Fitting a two-helix minibinder to an Rrf2 family regulator

The target was an Rrf2 family transcriptional regulator from Atopobiaceae, annotated as an iron-sulfur cluster assembly transcription factor, and possibly only one domain of it. Its site was largely helical, with Met10, Leu13 and Arg14 in one stretch, Met104, Trp113, Met119 and Phe123 in another, and Phe5 on a nearby loop.

Target sequence: MANMFSTKGMYALRAMADLAVHDGWVSLGDVSERQHISRKYLEQVISLMHKAGYVESLRGKGGGYRLTRKPEDYTLGEILRATEGNLAPAACLSCANESLCPQMESCTTVKVWRDLGKMTSSFLDSKTLADIARQEELPKH

The 93-residue starting binder: SDKEKAKQMKKVEKKFLRQADAAGKKLIRQAYAILEKLYNALVAYVRHPENSKKLEKAFDDANKELAQAQKDFEKEHKALFRQFQREMAAIAS

This is the structural model for those sequences.
Amino acid sequence: MANMFSTKGMYALRAMADLAVHDGWVSLGDVSERQHISRKYLEQVISLMHKAGYVESLRGKGGGYRLTRKPEDYTLGEILRATEGNLAPAACLSCANESLCPQMESCTTVKVWRDLGKMTSSFLDSKTLADIARQEELPKH
Amino acid sequence: SDKEKAKQMKKVEKKFLRQADAAGKKLIRQAYAILEKLYNALVAYVRHPENSKKLEKAFDDANKELAQAQKDFEKEHKALFRQFQREMAAIAS
Repeated sequence: MANMFSTKGMYALRAMADLAVHDGWVSLGDVSERQHISRKYLEQVISLMHKAGYVESLRGKGGGYRLTRKPEDYTLGEILRATEGNLAPAACLSCANESLCPQMESCTTVKVWRDLGKMTSSFLDSKTLADIARQEELPKH
Repeated sequence: SDKEKAKQMKKVEKKFLRQADAAGKKLIRQAYAILEKLYNALVAYVRHPENSKKLEKAFDDANKELAQAQKDFEKEHKALFRQFQREMAAIAS
């Protein structure tokens, strides 16, 4: 079974959403505690975001991570591509890894896989990190 | 006649292309609905660790449902192509 979305992708969205609602530098320890994500796994996810240029780091006391853009300037699609690579459907699994898919049968299926990938990307690229980040709420007493 | 067979083959080909296109559009609609459901779960749960199991299930369900929709499309498309082949063979004989 081919998975389009991984656990890494889910945790990347959770980590990025947490960073989106906190000002200043945020320690991974704080994200780990708030989100209940293991520190080890969070480090893997944040490393991917850092490699993509989506977060920046500051070493030392008072440091941590923060977003490099406003939350509304990240699409869900680009965050997920950083963890999943391609958002392509499992078309290659149905074609048994052939470099050439000859004839009308394969041409009509290849078109459908391309259209599915295009729709998926368009959908996820129309949604932003701001759209899923927790809204600030009034303090409770 | 050769001209009549060519006309019949063209009709069969157009029928297959229309049916394959319709099957593909059905898959796209199914996938879009699955993505909407996943997105709604992200909006509801992404920052709520007390609901992390619900978000995890939503991801699992999206993957399973997408995989099944793709399998259903492949099965339908294969059946359509086999029917196309049989109809073409019948005209040629």

All structures and changes in binding described here were predicted, not measured. Each round placed several mutations in the working design, the best binder so far.

When histidine 48 to tyrosine, glutamine 70 to lysine and aspartate 72 to asparagine were modeled in round one, the complex was about as stable as before. Lys70 still lay against the target's Trp113 but left its Leu116, while the other two new side chains made no lasting contact. The starting binder stayed.

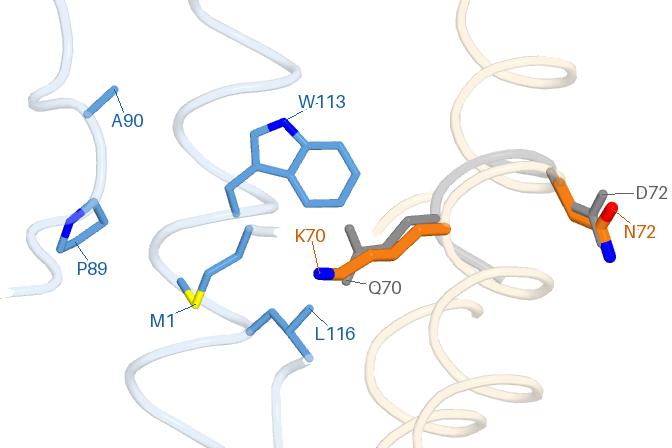
Glutamine 70 to lysine and aspartate 72 to asparagine with target Trp113 and Leu116, showing old side chains in gray, new ones in orange and target residues in blue. Here and below, any dashes link polar atoms that lie close in one sampled model; the discussion ignores those that don't recur across predictions.

Round two brought glutamate 13 to tryptophan, alanine 31 to lysine, leucine 35 to alanine and phenylalanine 73 to isoleucine, which greatly worsened predicted binding. Leu35 had nestled among the target's Phe5, Met119, Thr120 and Phe123, whereas alanine reached only Met4. Ile73 lost the target's Val112 and Trp113. Shrinking two hydrophobic anchors probably outweighed the contacts that Trp13 and Lys31 added.

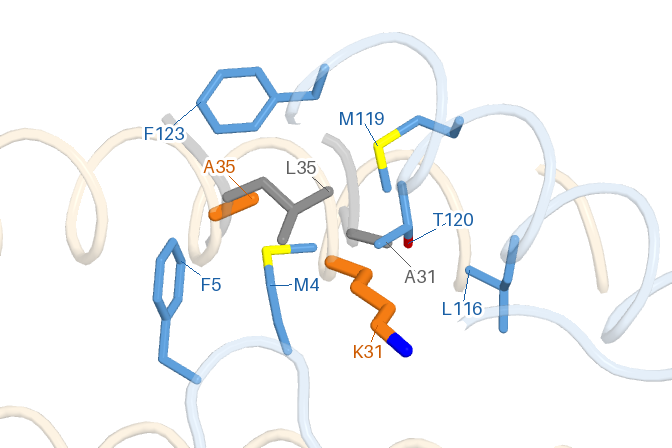
Leucine 35 to alanine and alanine 31 to lysine with target Phe5, Leu116, Met119 and Phe123.

Judged against the working design, round three's phenylalanine 16 to arginine, isoleucine 28 to valine and phenylalanine 84 to leucine left the modeled hold neither firmer nor looser. Positions 16 and 84 both let go of the target's Met104, and Val28 lost its Leu116, suggesting that these contacts were dispensable.

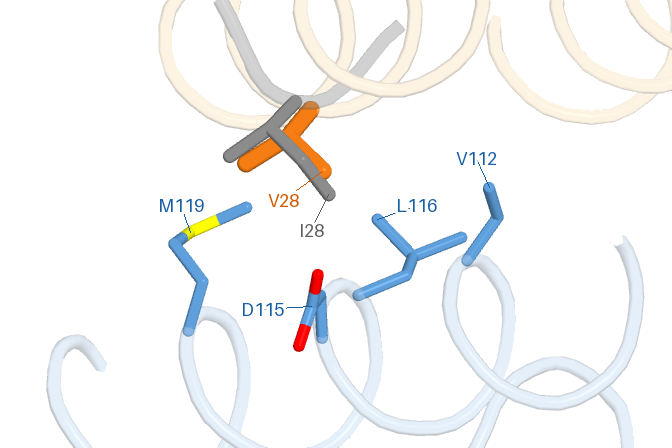
Isoleucine 28 to valine with target Asp115, Leu116 and Met119.

Round four, with leucine 38 to tryptophan, arginine 47 to lysine and glutamate 74 to serine, came out equivalent in the prediction. Trp38 kept the target's Phe5 and added Leu124, but Lys47 gave up the target's Ala17, Val21 and Ala133, and Ser74 only grazed its Trp113. The working design stood.

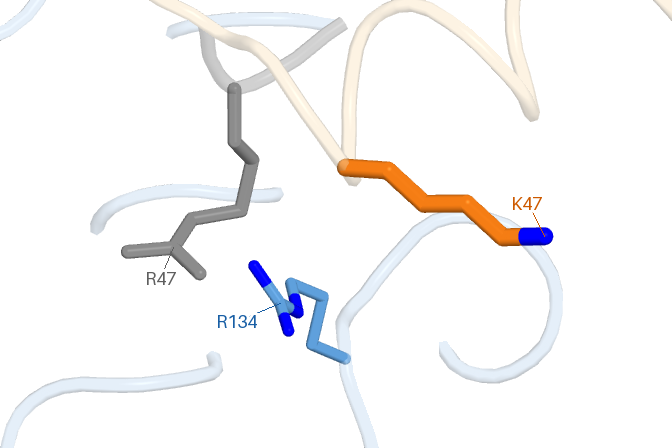
Arginine 47 to lysine near target Arg134, with the old binder superimposed on the new pose.

In round five, tyrosine 32 to arginine, tyrosine 39 to phenylalanine, asparagine 51 to glutamate and lysine 71 to glutamine hardly altered the binder's predicted affinity. Phe39 kept tyrosine's target partners, Leu76, Phe123, Lys127 and Ile132, and added Asp131, so the hydroxyl seemed unnecessary. Arg32 lost the target's Phe123, and positions 51 and 71 remained off the interface.

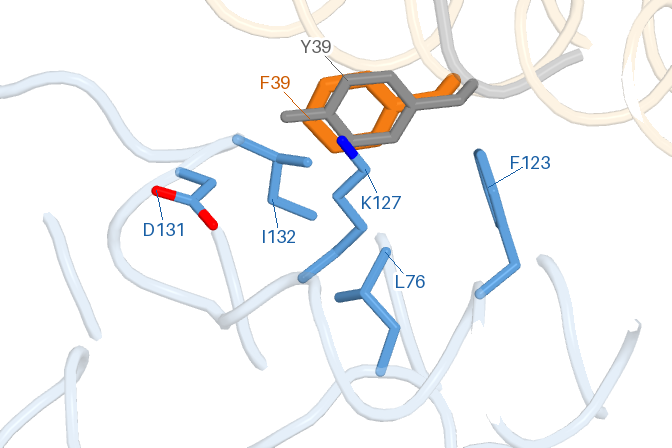
Tyrosine 39 to phenylalanine with target Leu76, Phe123, Lys127, Asp131 and Ile132.

Applied in round six, leucine 35 to serine, glutamate 36 to arginine, arginine 47 to lysine and glutamate 74 to alanine disfavored modeled binding. Small, polar Ser35 retained only Phe123 from leucine's mostly hydrophobic target patch, a likely cost. Ala74 also left the target's Trp113, and a new backbone hydrogen bond between Lys47 and the target's Arg134 did not rescue the set.

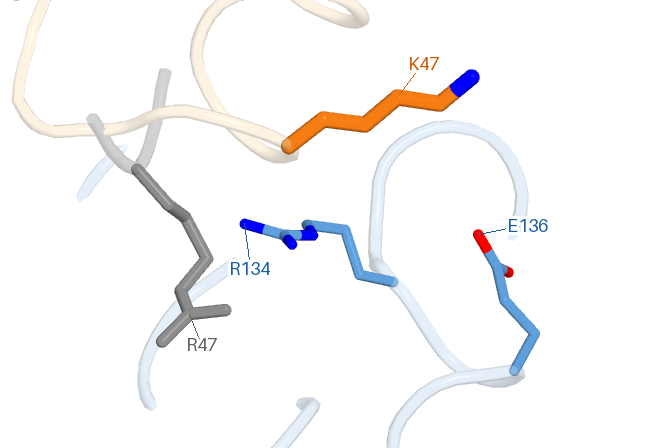
Arginine 47 to lysine with target Arg134 and Glu136, the old binder overlaid on the new pose.

When round seven modeled tyrosine 39 to phenylalanine, arginine 47 to asparagine, asparagine 63 to lysine and lysine 64 to glutamine, the complex was essentially unaffected. Lys63 gave up asparagine's hydrogen bonds to the target backbone at Met4 and Phe5 but still leaned on Phe5. Asn47 bonded to the backbone of the target's Ala17, perhaps compensating. The starting binder again stayed.

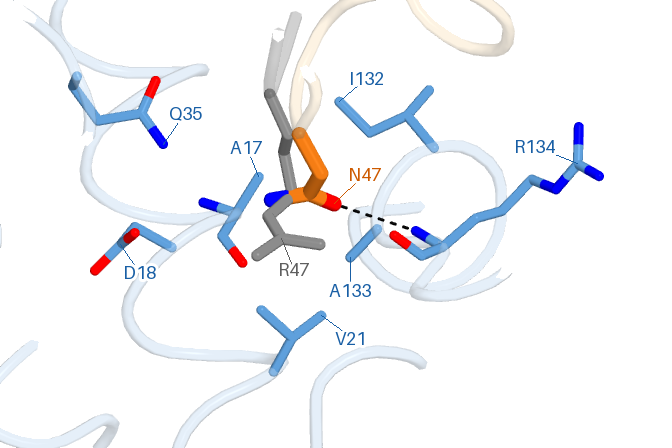
Arginine 47 to asparagine with target Ala17, Val21 and Arg134.

Round eight combined tyrosine 39 to phenylalanine, glutamine 70 to lysine and phenylalanine 84 to histidine, which improved predicted binding. Phe39 again added the target's Asp131, Lys70 kept its Trp113, and His84 took over the contact with its Met104. These small shifts did not explain the gain, and the first two mutations had already appeared in neutral rounds. All three were carried into the new working design.

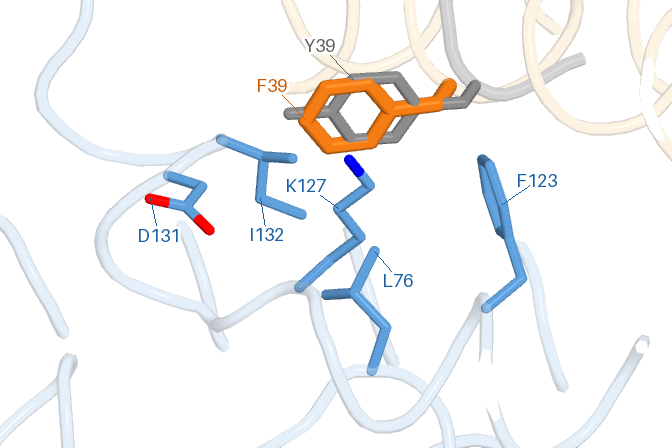
Tyrosine 39 to phenylalanine among target Leu76, Phe123, Asp131 and Ile132.

Against that design, round nine's glutamate 13 to valine, glycine 24 to tyrosine, tyrosine 32 to leucine and glutamate 36 to arginine loosened the modeled hold. Val13 lost the target's Met104, while Leu32 and Arg36 both drew back from its Phe123. Tyr24 gained the target's Val112 and Asp115, but its bulk may have displaced the binder's Leu27 and Ile28, which each lost a contact.

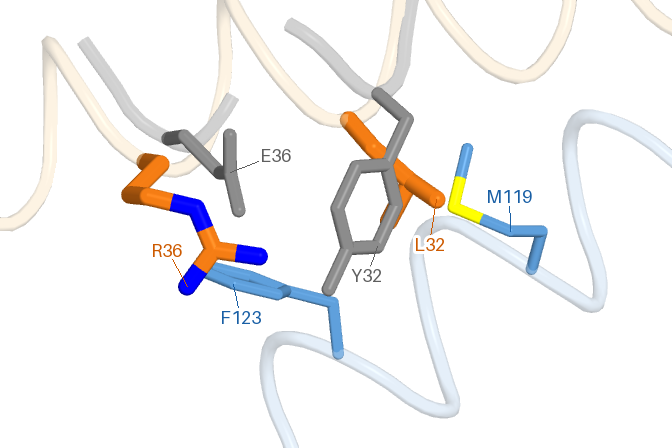
Tyrosine 32 to leucine and glutamate 36 to arginine with target Met119 and Phe123.

Round ten, with lysine 10 to glutamine, glutamate 13 to aspartate, phenylalanine 39 to tyrosine and leucine 42 to proline, came out far worse in the prediction. Pro42 lost the target's Leu13, and Tyr39 lost its Asp131 and Ile132. Proline lacks the backbone hydrogen that a helix needs, making it a natural suspect, though it was not tested alone.

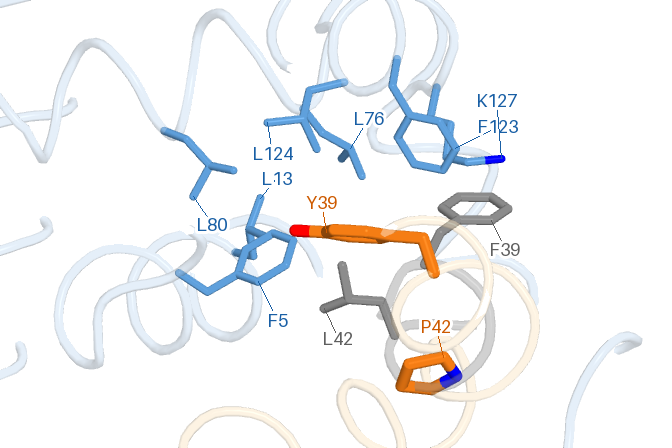
Phenylalanine 39 to tyrosine and leucine 42 to proline with target Leu13, Leu76 and Phe123.

In round eleven, leucine 17 to phenylalanine, alanine 20 to arginine and leucine 35 to methionine left predicted affinity about level. Met35 kept all of leucine's partners, as a flexible hydrophobic chain of similar size might. Phe17 shifted from the target's Met104 to Thr108, and Arg20 formed a salt bridge with its Glu98, for no net benefit. None was kept.

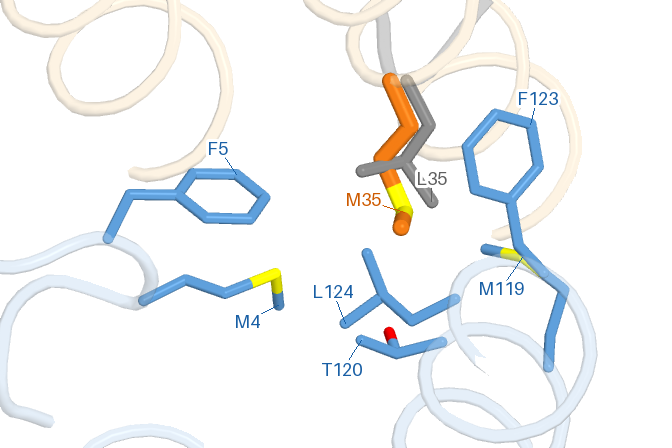
Leucine 35 to methionine with target Phe5, Met119, Thr120 and Phe123.

Applied in round twelve, alanine 31 to serine, asparagine 63 to aspartate and lysine 71 to threonine disfavored computed binding. Contacts changed little at 31 and 71, but Asp63 lost the hydrogen bonds to the target backbone and only brushed its Asn3 and Phe5. Lysine had been tolerated here without those bonds, so a short, negative side chain beside the hydrophobic Phe5 may have been the trouble.

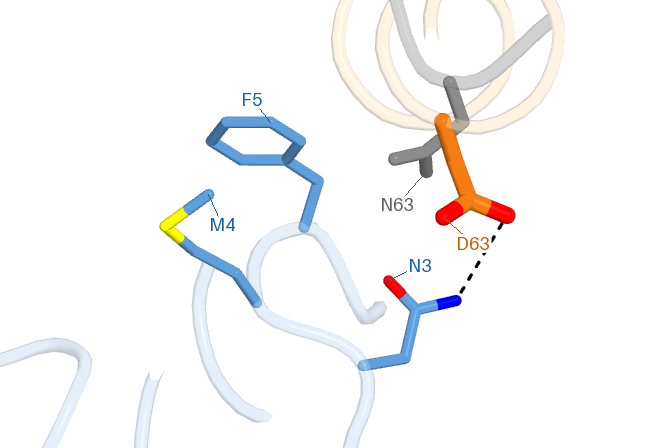
Asparagine 63 to aspartate with target Asn3, Met4 and Phe5.

When lysine 10 to glutamine, glutamate 13 to glutamine and lysine 70 to arginine were modeled in round thirteen, the complex was destabilized. The contacts did not explain why: Gln13 kept the target's Met104, and Arg70 added its Met1, Leu116 and a hydrogen bond to the Ala2 backbone.

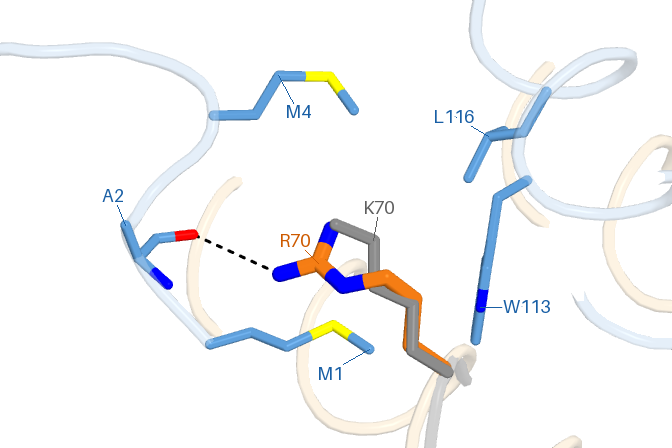
Lysine 70 to arginine with target Met1, Ala2, Trp113 and Leu116.

Round fourteen brought glutamate 13 to valine, leucine 35 to phenylalanine, leucine 38 to methionine and phenylalanine 39 to methionine, which sharply worsened predicted binding. Met39 lost the target's Asp131 and Ile132, and Val13 scarcely reached its Met104. Met38 still met the target's Phe5. Phe35 kept leucine's partners and added the target's Met4, but its rigid ring may have fitted poorly.

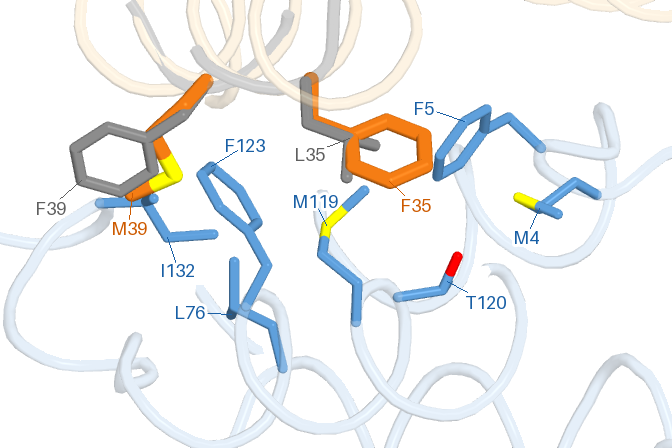
Phenylalanine 39 to methionine and leucine 35 to phenylalanine with target Phe5, Leu76, Phe123 and Ile132.

Judged against the working design, round fifteen's valine 46 to histidine, arginine 47 to glutamine and phenylalanine 59 to alanine gave a looser modeled hold. His46 lost the target's Leu13, Gln47 its Val21 and Ala133, and Ala59 its Phe5. The binder's Pro49 also came away from target residues 34 to 36. Thinner packing around this end of the binder plausibly accounted for the decline.

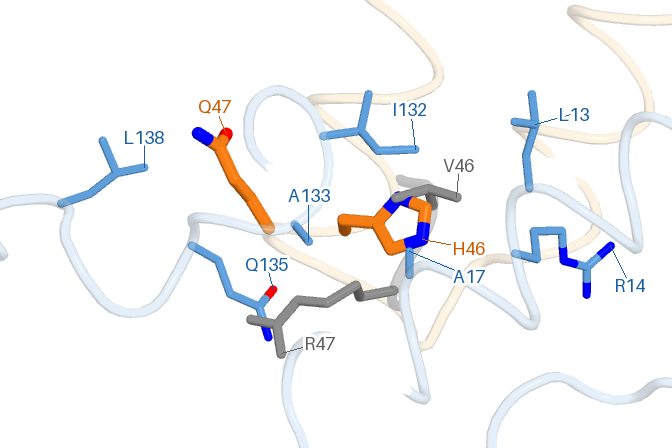
Valine 46 to histidine and arginine 47 to glutamine with target Leu13, Arg14, Ala17 and Ala133.

Round sixteen, with lysine 3 to alanine, alanine 41 to isoleucine, leucine 42 to valine and tyrosine 45 to leucine, came out better in the prediction. Val42 kept the target's Leu13 and added Phe5, and Leu45 settled against its Met10 and Arg14, where tyrosine had made no lasting contact. The binder's Glu56 gained a salt bridge with that arginine. Ala3 and Ile41 stayed off the interface. The aliphatic pair may have seated the helices more snugly, though neither was isolated. All four were kept.

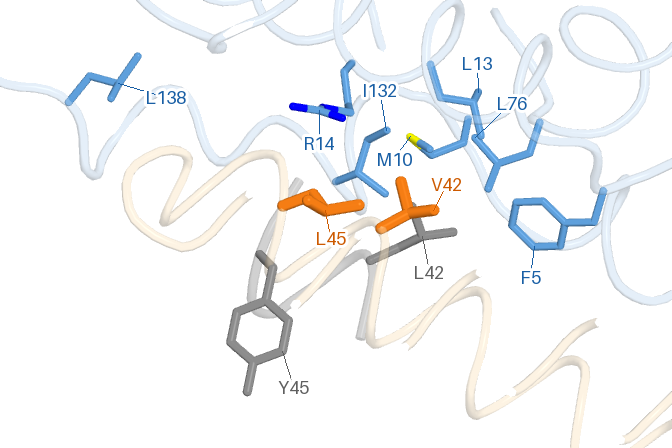
Leucine 42 to valine and tyrosine 45 to leucine with target Phe5, Met10, Leu13 and Arg14.

That design was the best overall, combining the mutations of rounds eight and sixteen. It was predicted to bind far better than the start, with a confidently modeled interface.

Its sequence: SDAEKAKQMKKVEKKFLRQADAAGKKLIRQAYAILEKLFNIVVALVRHPENSKKLEKAFDDANKELAQAKKDFEKEHKALFRQHQREMAAIAS

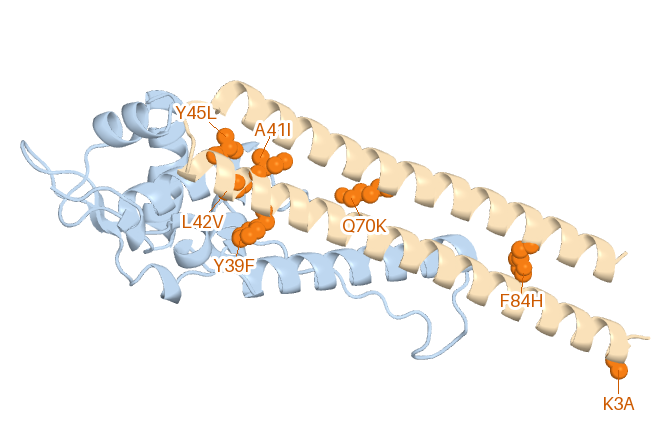
The final complex, with the target pale blue, the binder pale orange and side chains that differ from the start as orange spheres.

The predictions favored a hydrophobic binder face: leucine or methionine at 35 against the target's Met119 and Phe123, an aromatic ring at 39 against its Leu76 and Ile132, and aliphatic residues at 42, 45 and 46 along its Leu13 and Arg14 helix. The binder's Phe59 and Phe73 covered the target's Phe5 and Trp113, while the binder's Glu56, Asn63 and His77 supplied polar links to the target's Arg14, Phe5 backbone and Thr108.

With the caveat that mutations always came in groups, the predictions disfavored small residues or phenylalanine at binder position 35, proline at 42, aspartate at 63, and shrinking the rings at 59 and 73. Every round that replaced the binder's Glu13 also fared worse, so the models favored leaving it alone.